Student: The target is a FeoA family protein from Pseudoscardovia radai, with this sequence: MTVADAPLGRDMQVAAIDLDGRHAFRLAEIGIRTGMRVRVIQKGNFGGRVVAMGSQRIAVDGATARAIVLREPPLDDGAEHDGATGRREAGQDA

The starting binder is this nanobody: DVQLVESGGGLVQPGGSLRLSCAASESTLFILAMAWYRQGPGEQRELVAVIFLFGSTEYADSVKGRFTISRDNAKNMVYLLMSNLRPEDTAVYYCNRENEEPWGQGTQVTVSS

Computed backbone of the complex, before any changes:
Amino acid sequence: MTVADAPLGRDMQVAAIDLDGRHAFRLAEIGIRTGMRVRVIQKGNFGGRVVAMGSQRIAVDGATARAIVLREPPLDDGAEHDGATGRREAGQDA
Amino acid sequence: DVQLVESGGGLVQPGGSLRLSCAASESTLFILAMAWYRQGPGEQRELVAVIFLFGSTEYADSVKGRFTISRDNAKNMVYLLMSNLRPEDTAVYYCNRENEEPWGQGTQVTVSS
Repeated sequence: MTVADAPLGRDMQVAAIDLDGRHAFRLAEIGIRTGMRVRVIQKGNFGGRVVAMGSQRIAVDGATARAIVLREPPLDDGAEHDGATGRREAGQDA
Repeated sequence: DVQLVESGGGLVQPGGSLRLSCAASESTLFILAMAWYRQGPGEQRELVAVIFLFGSTEYADSVKGRFTISRDNAKNMVYLLMSNLRPEDTAVYYCNRENEEPWGQGTQVTVSS
């Protein structure tokens, strides 16, 4: 999925940027690059989107929104107990 | 808080041209899309044109081919060049970012004989 079709308000992670190197470089300068956590917070009237990254908000056009590929974040719970729990494949509650 | 000041409106004849200016107090134009909206008497504010981060533009169907949005990032300025104006273009024109408040006072464009 991309920024253009991501659910509003859902935390996502940038998986790829399908733009030429010049535009990809300019996105990276403002903080949009592979691995970053982002959230689409608003739809624009012409297929654009507003993307939030922490306190920053970046509006992109529809073509740029379709070029920013998103995935579910791999891990972002933050509800970590002691380090021992992080080593098990199967949870102790199995 | 970004301050946006619209100017350049006036009375023009049908078929005439006018350039609106929008001055921003900060360099947020480099990061955000900037847009022109308009509101006619008794109407809701409608989006007219948008310019995005990479310079791509979008226009309402009613103004395509007649209006051109542009910006000068060095001057923190956004422009709307309006050509071939029609009486239905009569409105108060506003610039804004991200379709967000606050709105400025706008600049009146009146197309009439």

What is the site like?

Tutor: It spans helical target residues Arg26, Leu27 and Ile30, strand residues including Gln42, Val50 and Arg57 through Val60, and loop residues Asn45, Phe46 and Asp61. Numbering is sequential along each chain, without an antibody scheme. All structures and outcomes here are computed predictions, not experimental measurements.

Student: What happens with phenylalanine in place of Leu32 in the binder's CDR1 and asparagine in place of Phe54 in CDR2?

Tutor: The pair is expected to reduce affinity. Neither this variant nor the start is placed reliably on the target, so contacts cannot explain why.

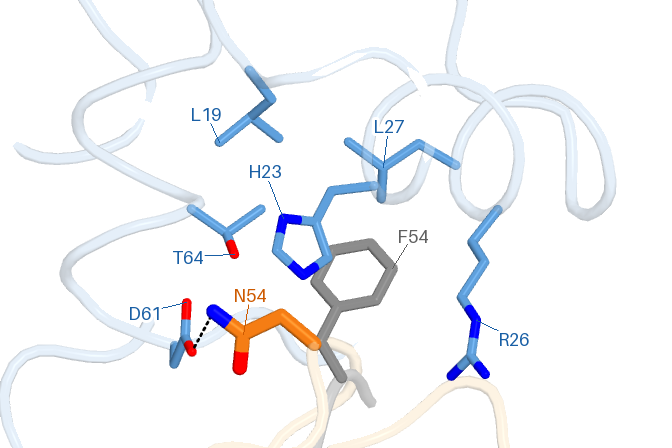
Asparagine in place of Phe54 near target Arg26 and Leu27, with the old side chain gray, the new orange and target residues blue. These views use one predicted model apiece and draw its polar contacts as dashes; the text goes by what most predictions agree on, which may be fewer bonds.

Student: And leucine in place of Val50 with aspartate in place of Glu58, both in CDR2?

Tutor: Together they are expected to enhance affinity greatly, making this variant the incumbent, the design that edits now build on. A credible pose appears, with both residues against target Phe46. A longer hydrophobe and a shorter acid may fit around that ring better, though their contributions cannot be separated.

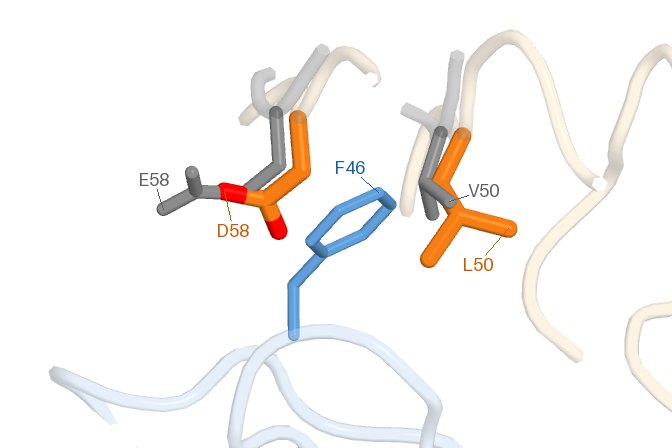
Leucine in place of Val50 and aspartate in place of Glu58, beside target Phe46.

Student: What about tyrosine in place of Phe52, also in CDR2, with isoleucine in place of Asp58?

Tutor: A large reduction in affinity is expected. The incumbent's Phe52 lies across target Ala59, Val60 and Asp61, and its Asp58 meets target Phe46. The variant has no dependable pose, and either edit could be responsible.

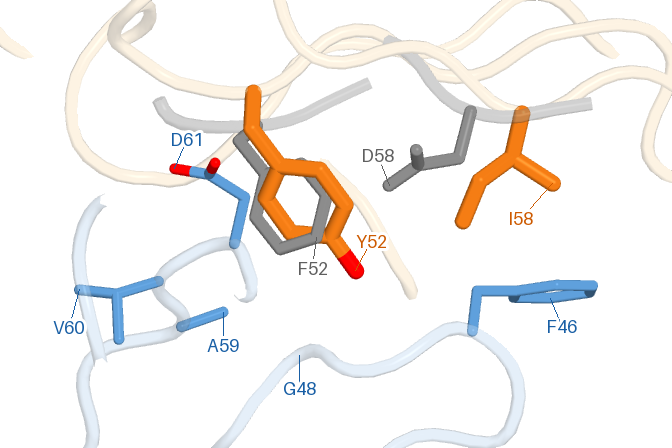
Tyrosine in place of Phe52 and isoleucine in place of Asp58, near target Phe46 and Asp61.

Student: Leucine in place of Phe52?

Tutor: That is expected to reduce affinity sharply. The docking becomes uncertain, perhaps because a branched side chain cannot cover target Ala59 through Asp61 as a flat ring does.

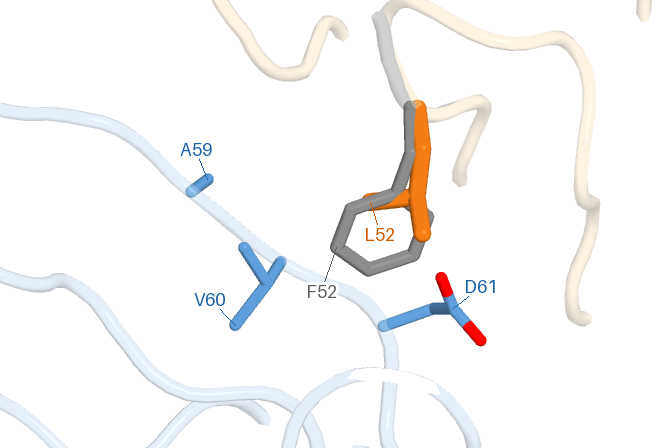
Leucine in place of Phe52, overlaid on the incumbent's pose by target Ala59, Val60 and Asp61.

Student: How about arginine in place of Asp58, with lysine in place of Arg97 in CDR3?

Tutor: Expected affinity falls steeply, and no clear pose remains. Arginine may be too long beside target Phe46, while lysine keeps the positive charge that sits awkwardly near target Arg57. Neither effect is isolated.

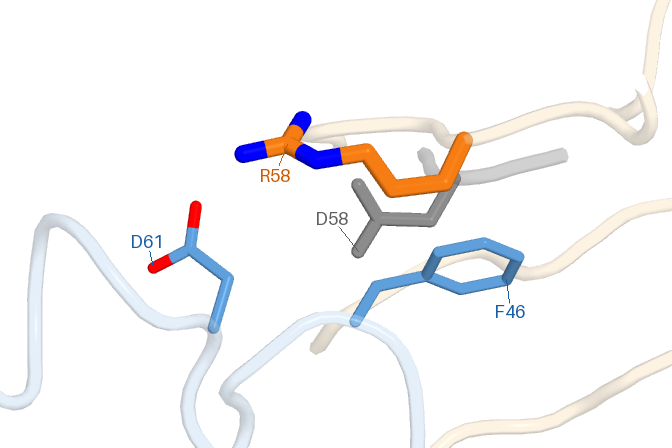
Arginine in place of Asp58, near target Phe46 and Asp61.

Student: Isoleucine in place of Ala33, in CDR1?

Tutor: This edit is expected to reduce affinity greatly. Alanine only grazes target Ala59, and with isoleucine the binder has no settled placement, suggesting little room for bulk.

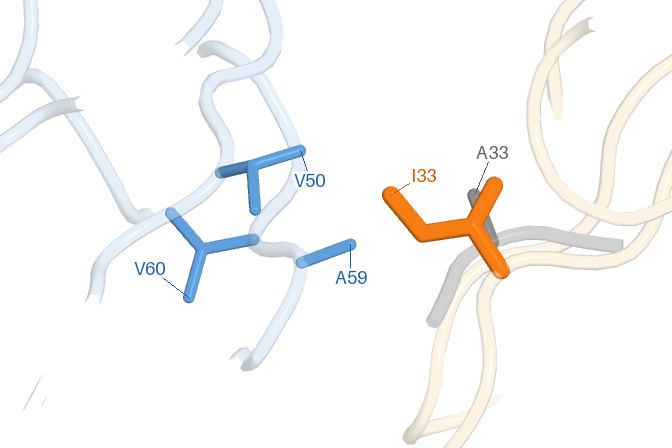
Isoleucine in place of Ala33, overlaid on the incumbent's pose near target Ala59.

Student: What does arginine in place of Leu32 do?

Tutor: It is expected to reduce affinity. Leucine rests against target Arg57 and Ile58, whereas arginine keeps only the former contact and brings a like charge to it. Repulsion plausibly contributes, even though binder Arg97 is no longer close to that charge.

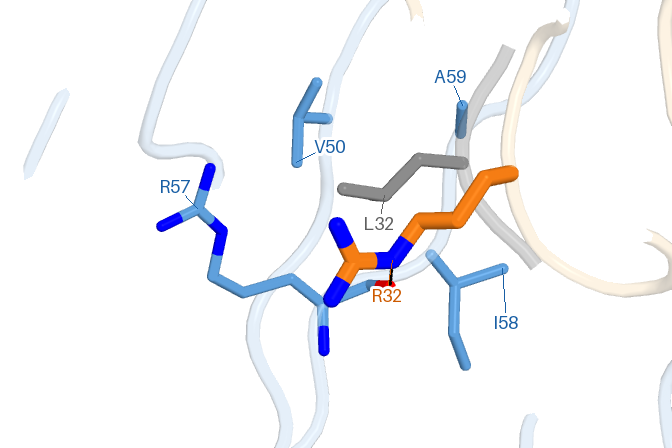
Arginine in place of Leu32, near target Arg57 and Ile58.

Student: And tyrosine in place of Leu32?

Tutor: Much lower affinity is expected. Leucine's fit against target Arg57 and Ile58 gives way to an uncertain pose, possibly because the ring is too large.

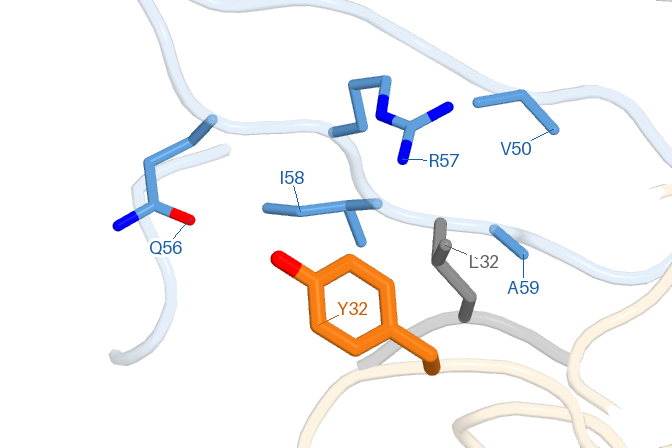
Tyrosine in place of Leu32, overlaid on the incumbent's pose by target Arg57 and Ile58.

Student: What about tyrosine in place of Phe52 by itself?

Tutor: Alone, it is expected to enhance affinity, and it joins the incumbent. The ring still covers target Ala59, Val60 and Asp61. Its hydroxyl may suit that partly polar surface, but no new contact explains the gain. This points to binder Ile58 as the likely problem in the earlier pair.

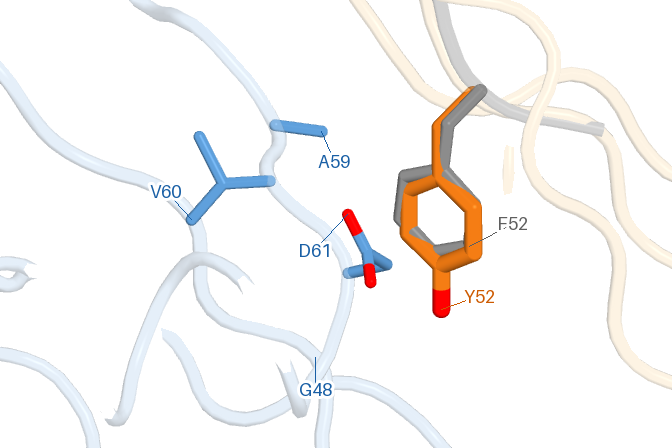
Tyrosine in place of Phe52, beside target Ala59, Val60 and Asp61.

Student: Serine in place of Asn99, in CDR3?

Tutor: The edit is expected to reduce affinity. A hydrogen bond to target Asn45 is traded for one to target Gln42, and binder Phe54 gains contact with target His23. The original bond seems to be worth more.

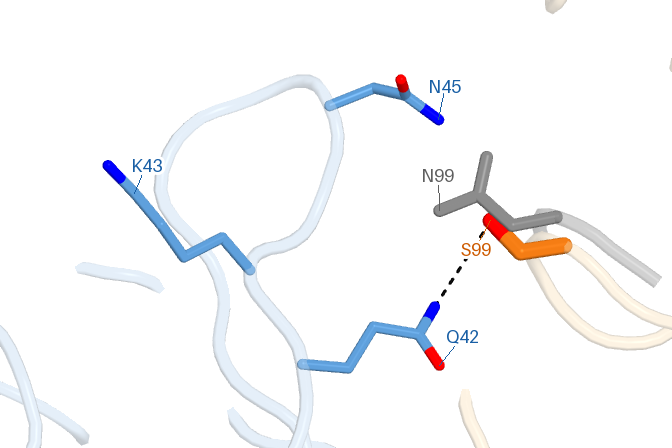
Serine in place of Asn99, near target Gln42 and Asn45.

Student: Serine in place of Thr28, in CDR1?

Tutor: This is expected to enhance affinity and is carried forward. Neither residue touches the target consistently, so the contacts leave the gain unexplained.

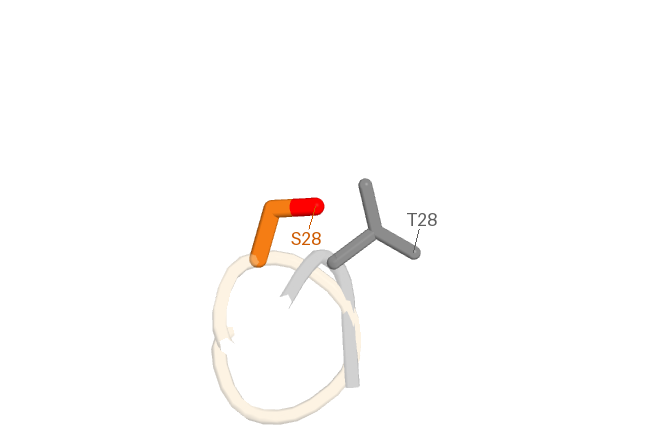
Serine in place of Thr28, with no target residue near enough to draw.

Student: What of phenylalanine in place of Leu53 in CDR2, with threonine in place of Asn99?

Tutor: They are expected to reduce affinity severely, and the pose becomes unreliable. The ring might crowd target Ile30, where leucine sits, or threonine might miss the hydrogen bond to target Asn45.

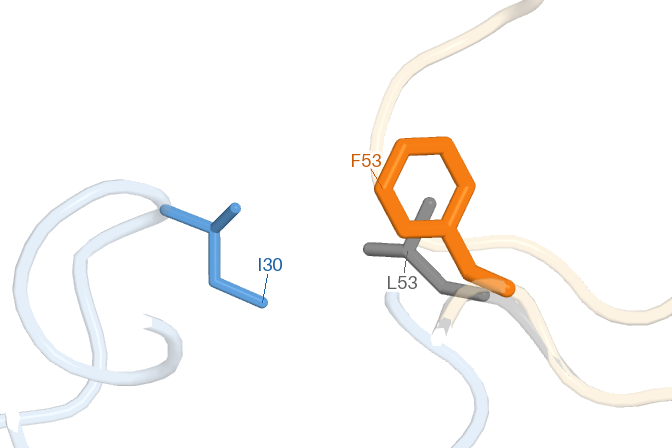
Phenylalanine in place of Leu53, overlaid on the incumbent's pose by target Ile30.

Student: Glutamate in place of Phe54?

Tutor: A large loss of affinity is expected. Phenylalanine lies against Arg26, Leu27 and Ile30 on the target helix, and the variant finds no convincing placement. Despite its arginine, that patch apparently favors a nonpolar partner over an acid.

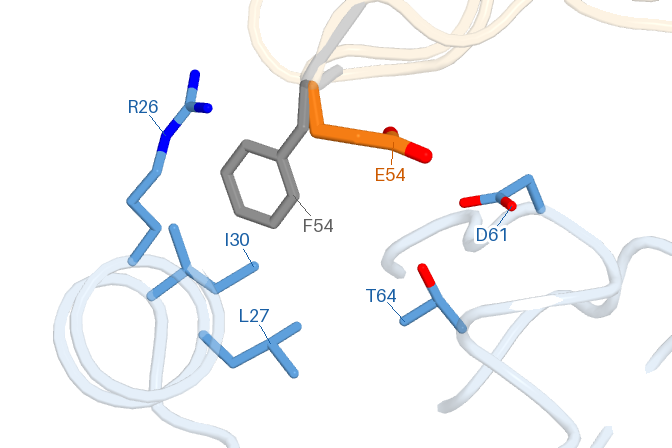
Glutamate in place of Phe54, overlaid on the incumbent's pose by target Arg26, Leu27 and Ile30.

Student: And glutamate in place of Asn99?

Tutor: It is expected to reduce affinity greatly. The hydrogen bond to target Asn45 disappears, and glutamate merely brushes target Gln42. Binder Ile31 also loses its packing on target Gln56 and Ile58 and its backbone bond to target Ala59, suggesting that the disturbance spreads to CDR1.

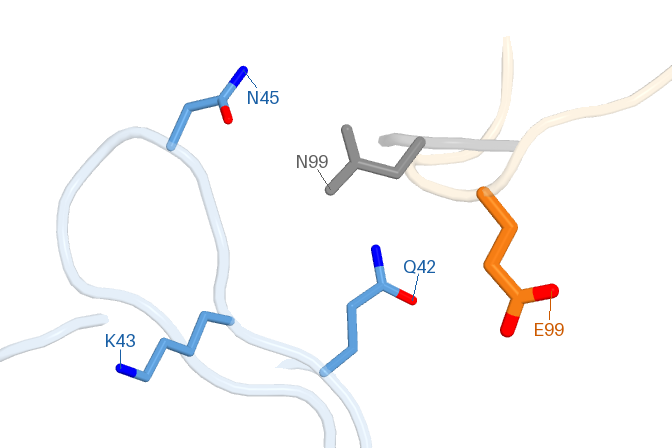
Glutamate in place of Asn99, near target Gln42 and Asn45.

Student: Glutamine in place of Phe54, with tryptophan in place of Asp58?

Tutor: Expected affinity drops far below the incumbent's, with no trustworthy pose. Removing the ring from the target helix could be responsible, as could adding bulk beside target Phe46.

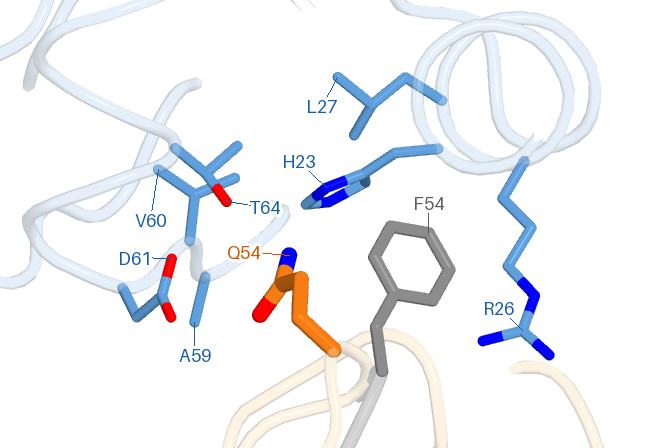
Glutamine in place of Phe54, near target Arg26 and Leu27.

Student: Threonine in place of Leu32, with tyrosine in place of Leu50?

Tutor: This pair is expected to reduce affinity heavily, leaving the docking in doubt. Binder Leu32 meets target Arg57 and Ile58, and binder Leu50 meets target Phe46. Threonine may underfill the first space, or tyrosine overfill the second.

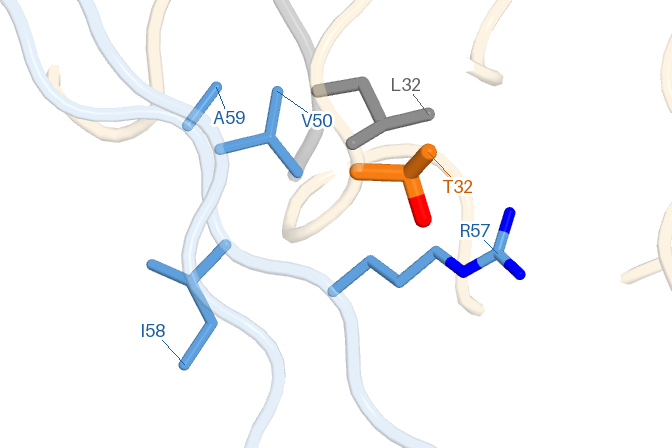
Threonine in place of Leu32, near target Arg57 and Ile58.

Student: What about threonine in place of Ile31, in CDR1?

Tutor: Enhanced affinity is expected, and this variant becomes the incumbent. Isoleucine's packing on target Gln56 and Ile58 is replaced by a hydrogen bond to the backbone of target Arg57, while the backbone bond to target Ala59 persists. Binder Leu32 also gains contact with target Val50. A small hydroxyl side chain seems well suited to the strand's polar edge.

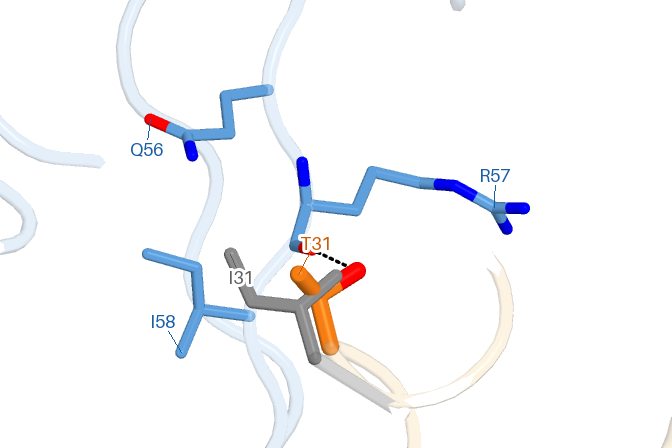
Threonine in place of Ile31, beside target Gln56, Arg57 and Ile58.

Student: Asparagine in place of Asp58?

Tutor: Affinity is expected to stay about the same, so the incumbent keeps aspartate. Both residues sit against target Phe46, suggesting that size matters more here than negative charge.

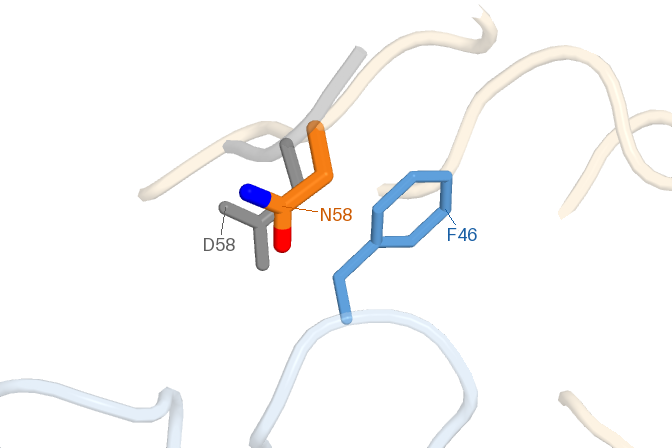
Asparagine in place of Asp58, beside target Phe46.

Student: Valine in place of Leu53?

Tutor: That is expected to reduce affinity sharply. Leucine nestles against target Ile30, whereas valine only skims it and target Ala59, probably for lack of reach. Binder Thr31 gains contact with target Ile58, but binder Leu32 loses target Val50.

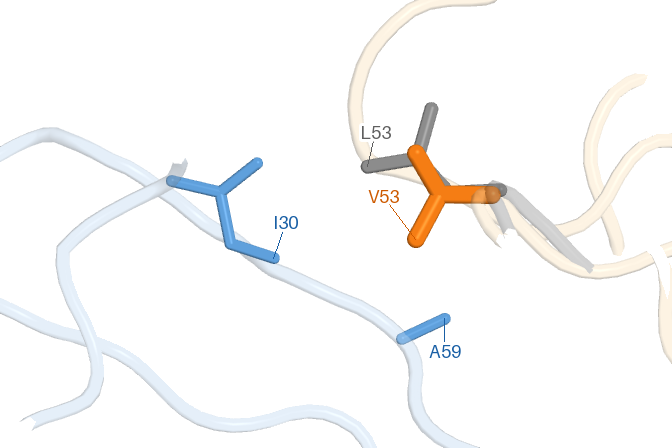
Valine in place of Leu53, near target Ile30 and Ala59.

Student: Which design is best overall?

Tutor: The one carrying Ser28, Thr31, Leu50, Tyr52 and Asp58. Its interface is confidently modelled, and its expected affinity is far above the start's: DVQLVESGGGLVQPGGSLRLSCAASESSLFTLAMAWYRQGPGEQRELVALIYLFGSTDYADSVKGRFTISRDNAKNMVYLLMSNLRPEDTAVYYCNRENEEPWGQGTQVTVSS

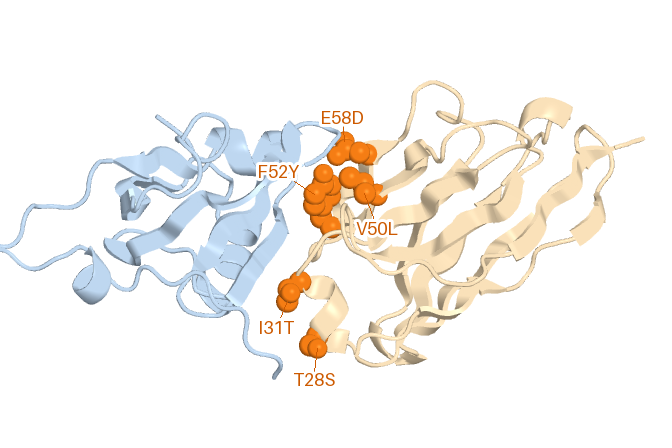
The final complex, with the target pale blue, the binder pale orange and side chains that differ from the start as orange spheres.

Student: So what does this target want from a binder?

Tutor: Along the target strand, the predictions favor a hydrogen-bonding threonine at binder position 31, leucine at 32, a small residue at 33 and an aromatic ring, preferably tyrosine, at 52. Against the helix they favor the binder's hydrophobic Leu53 and Phe54. Around target Phe46 they favor binder Leu50 with aspartate or asparagine at 58, alongside framework Leu47.

In CDR3, they favor Asn99 bonding to target Asn45. Binder Glu98 also bonds to that residue, and binder Glu100 forms a salt bridge with target Arg57, though no variant tests either. The predictions argue against positive charge at binder position 32, extra bulk at 32 or 33, losing the ring at 52, shortening 53, an acid at 54, and giving up the amide at 99.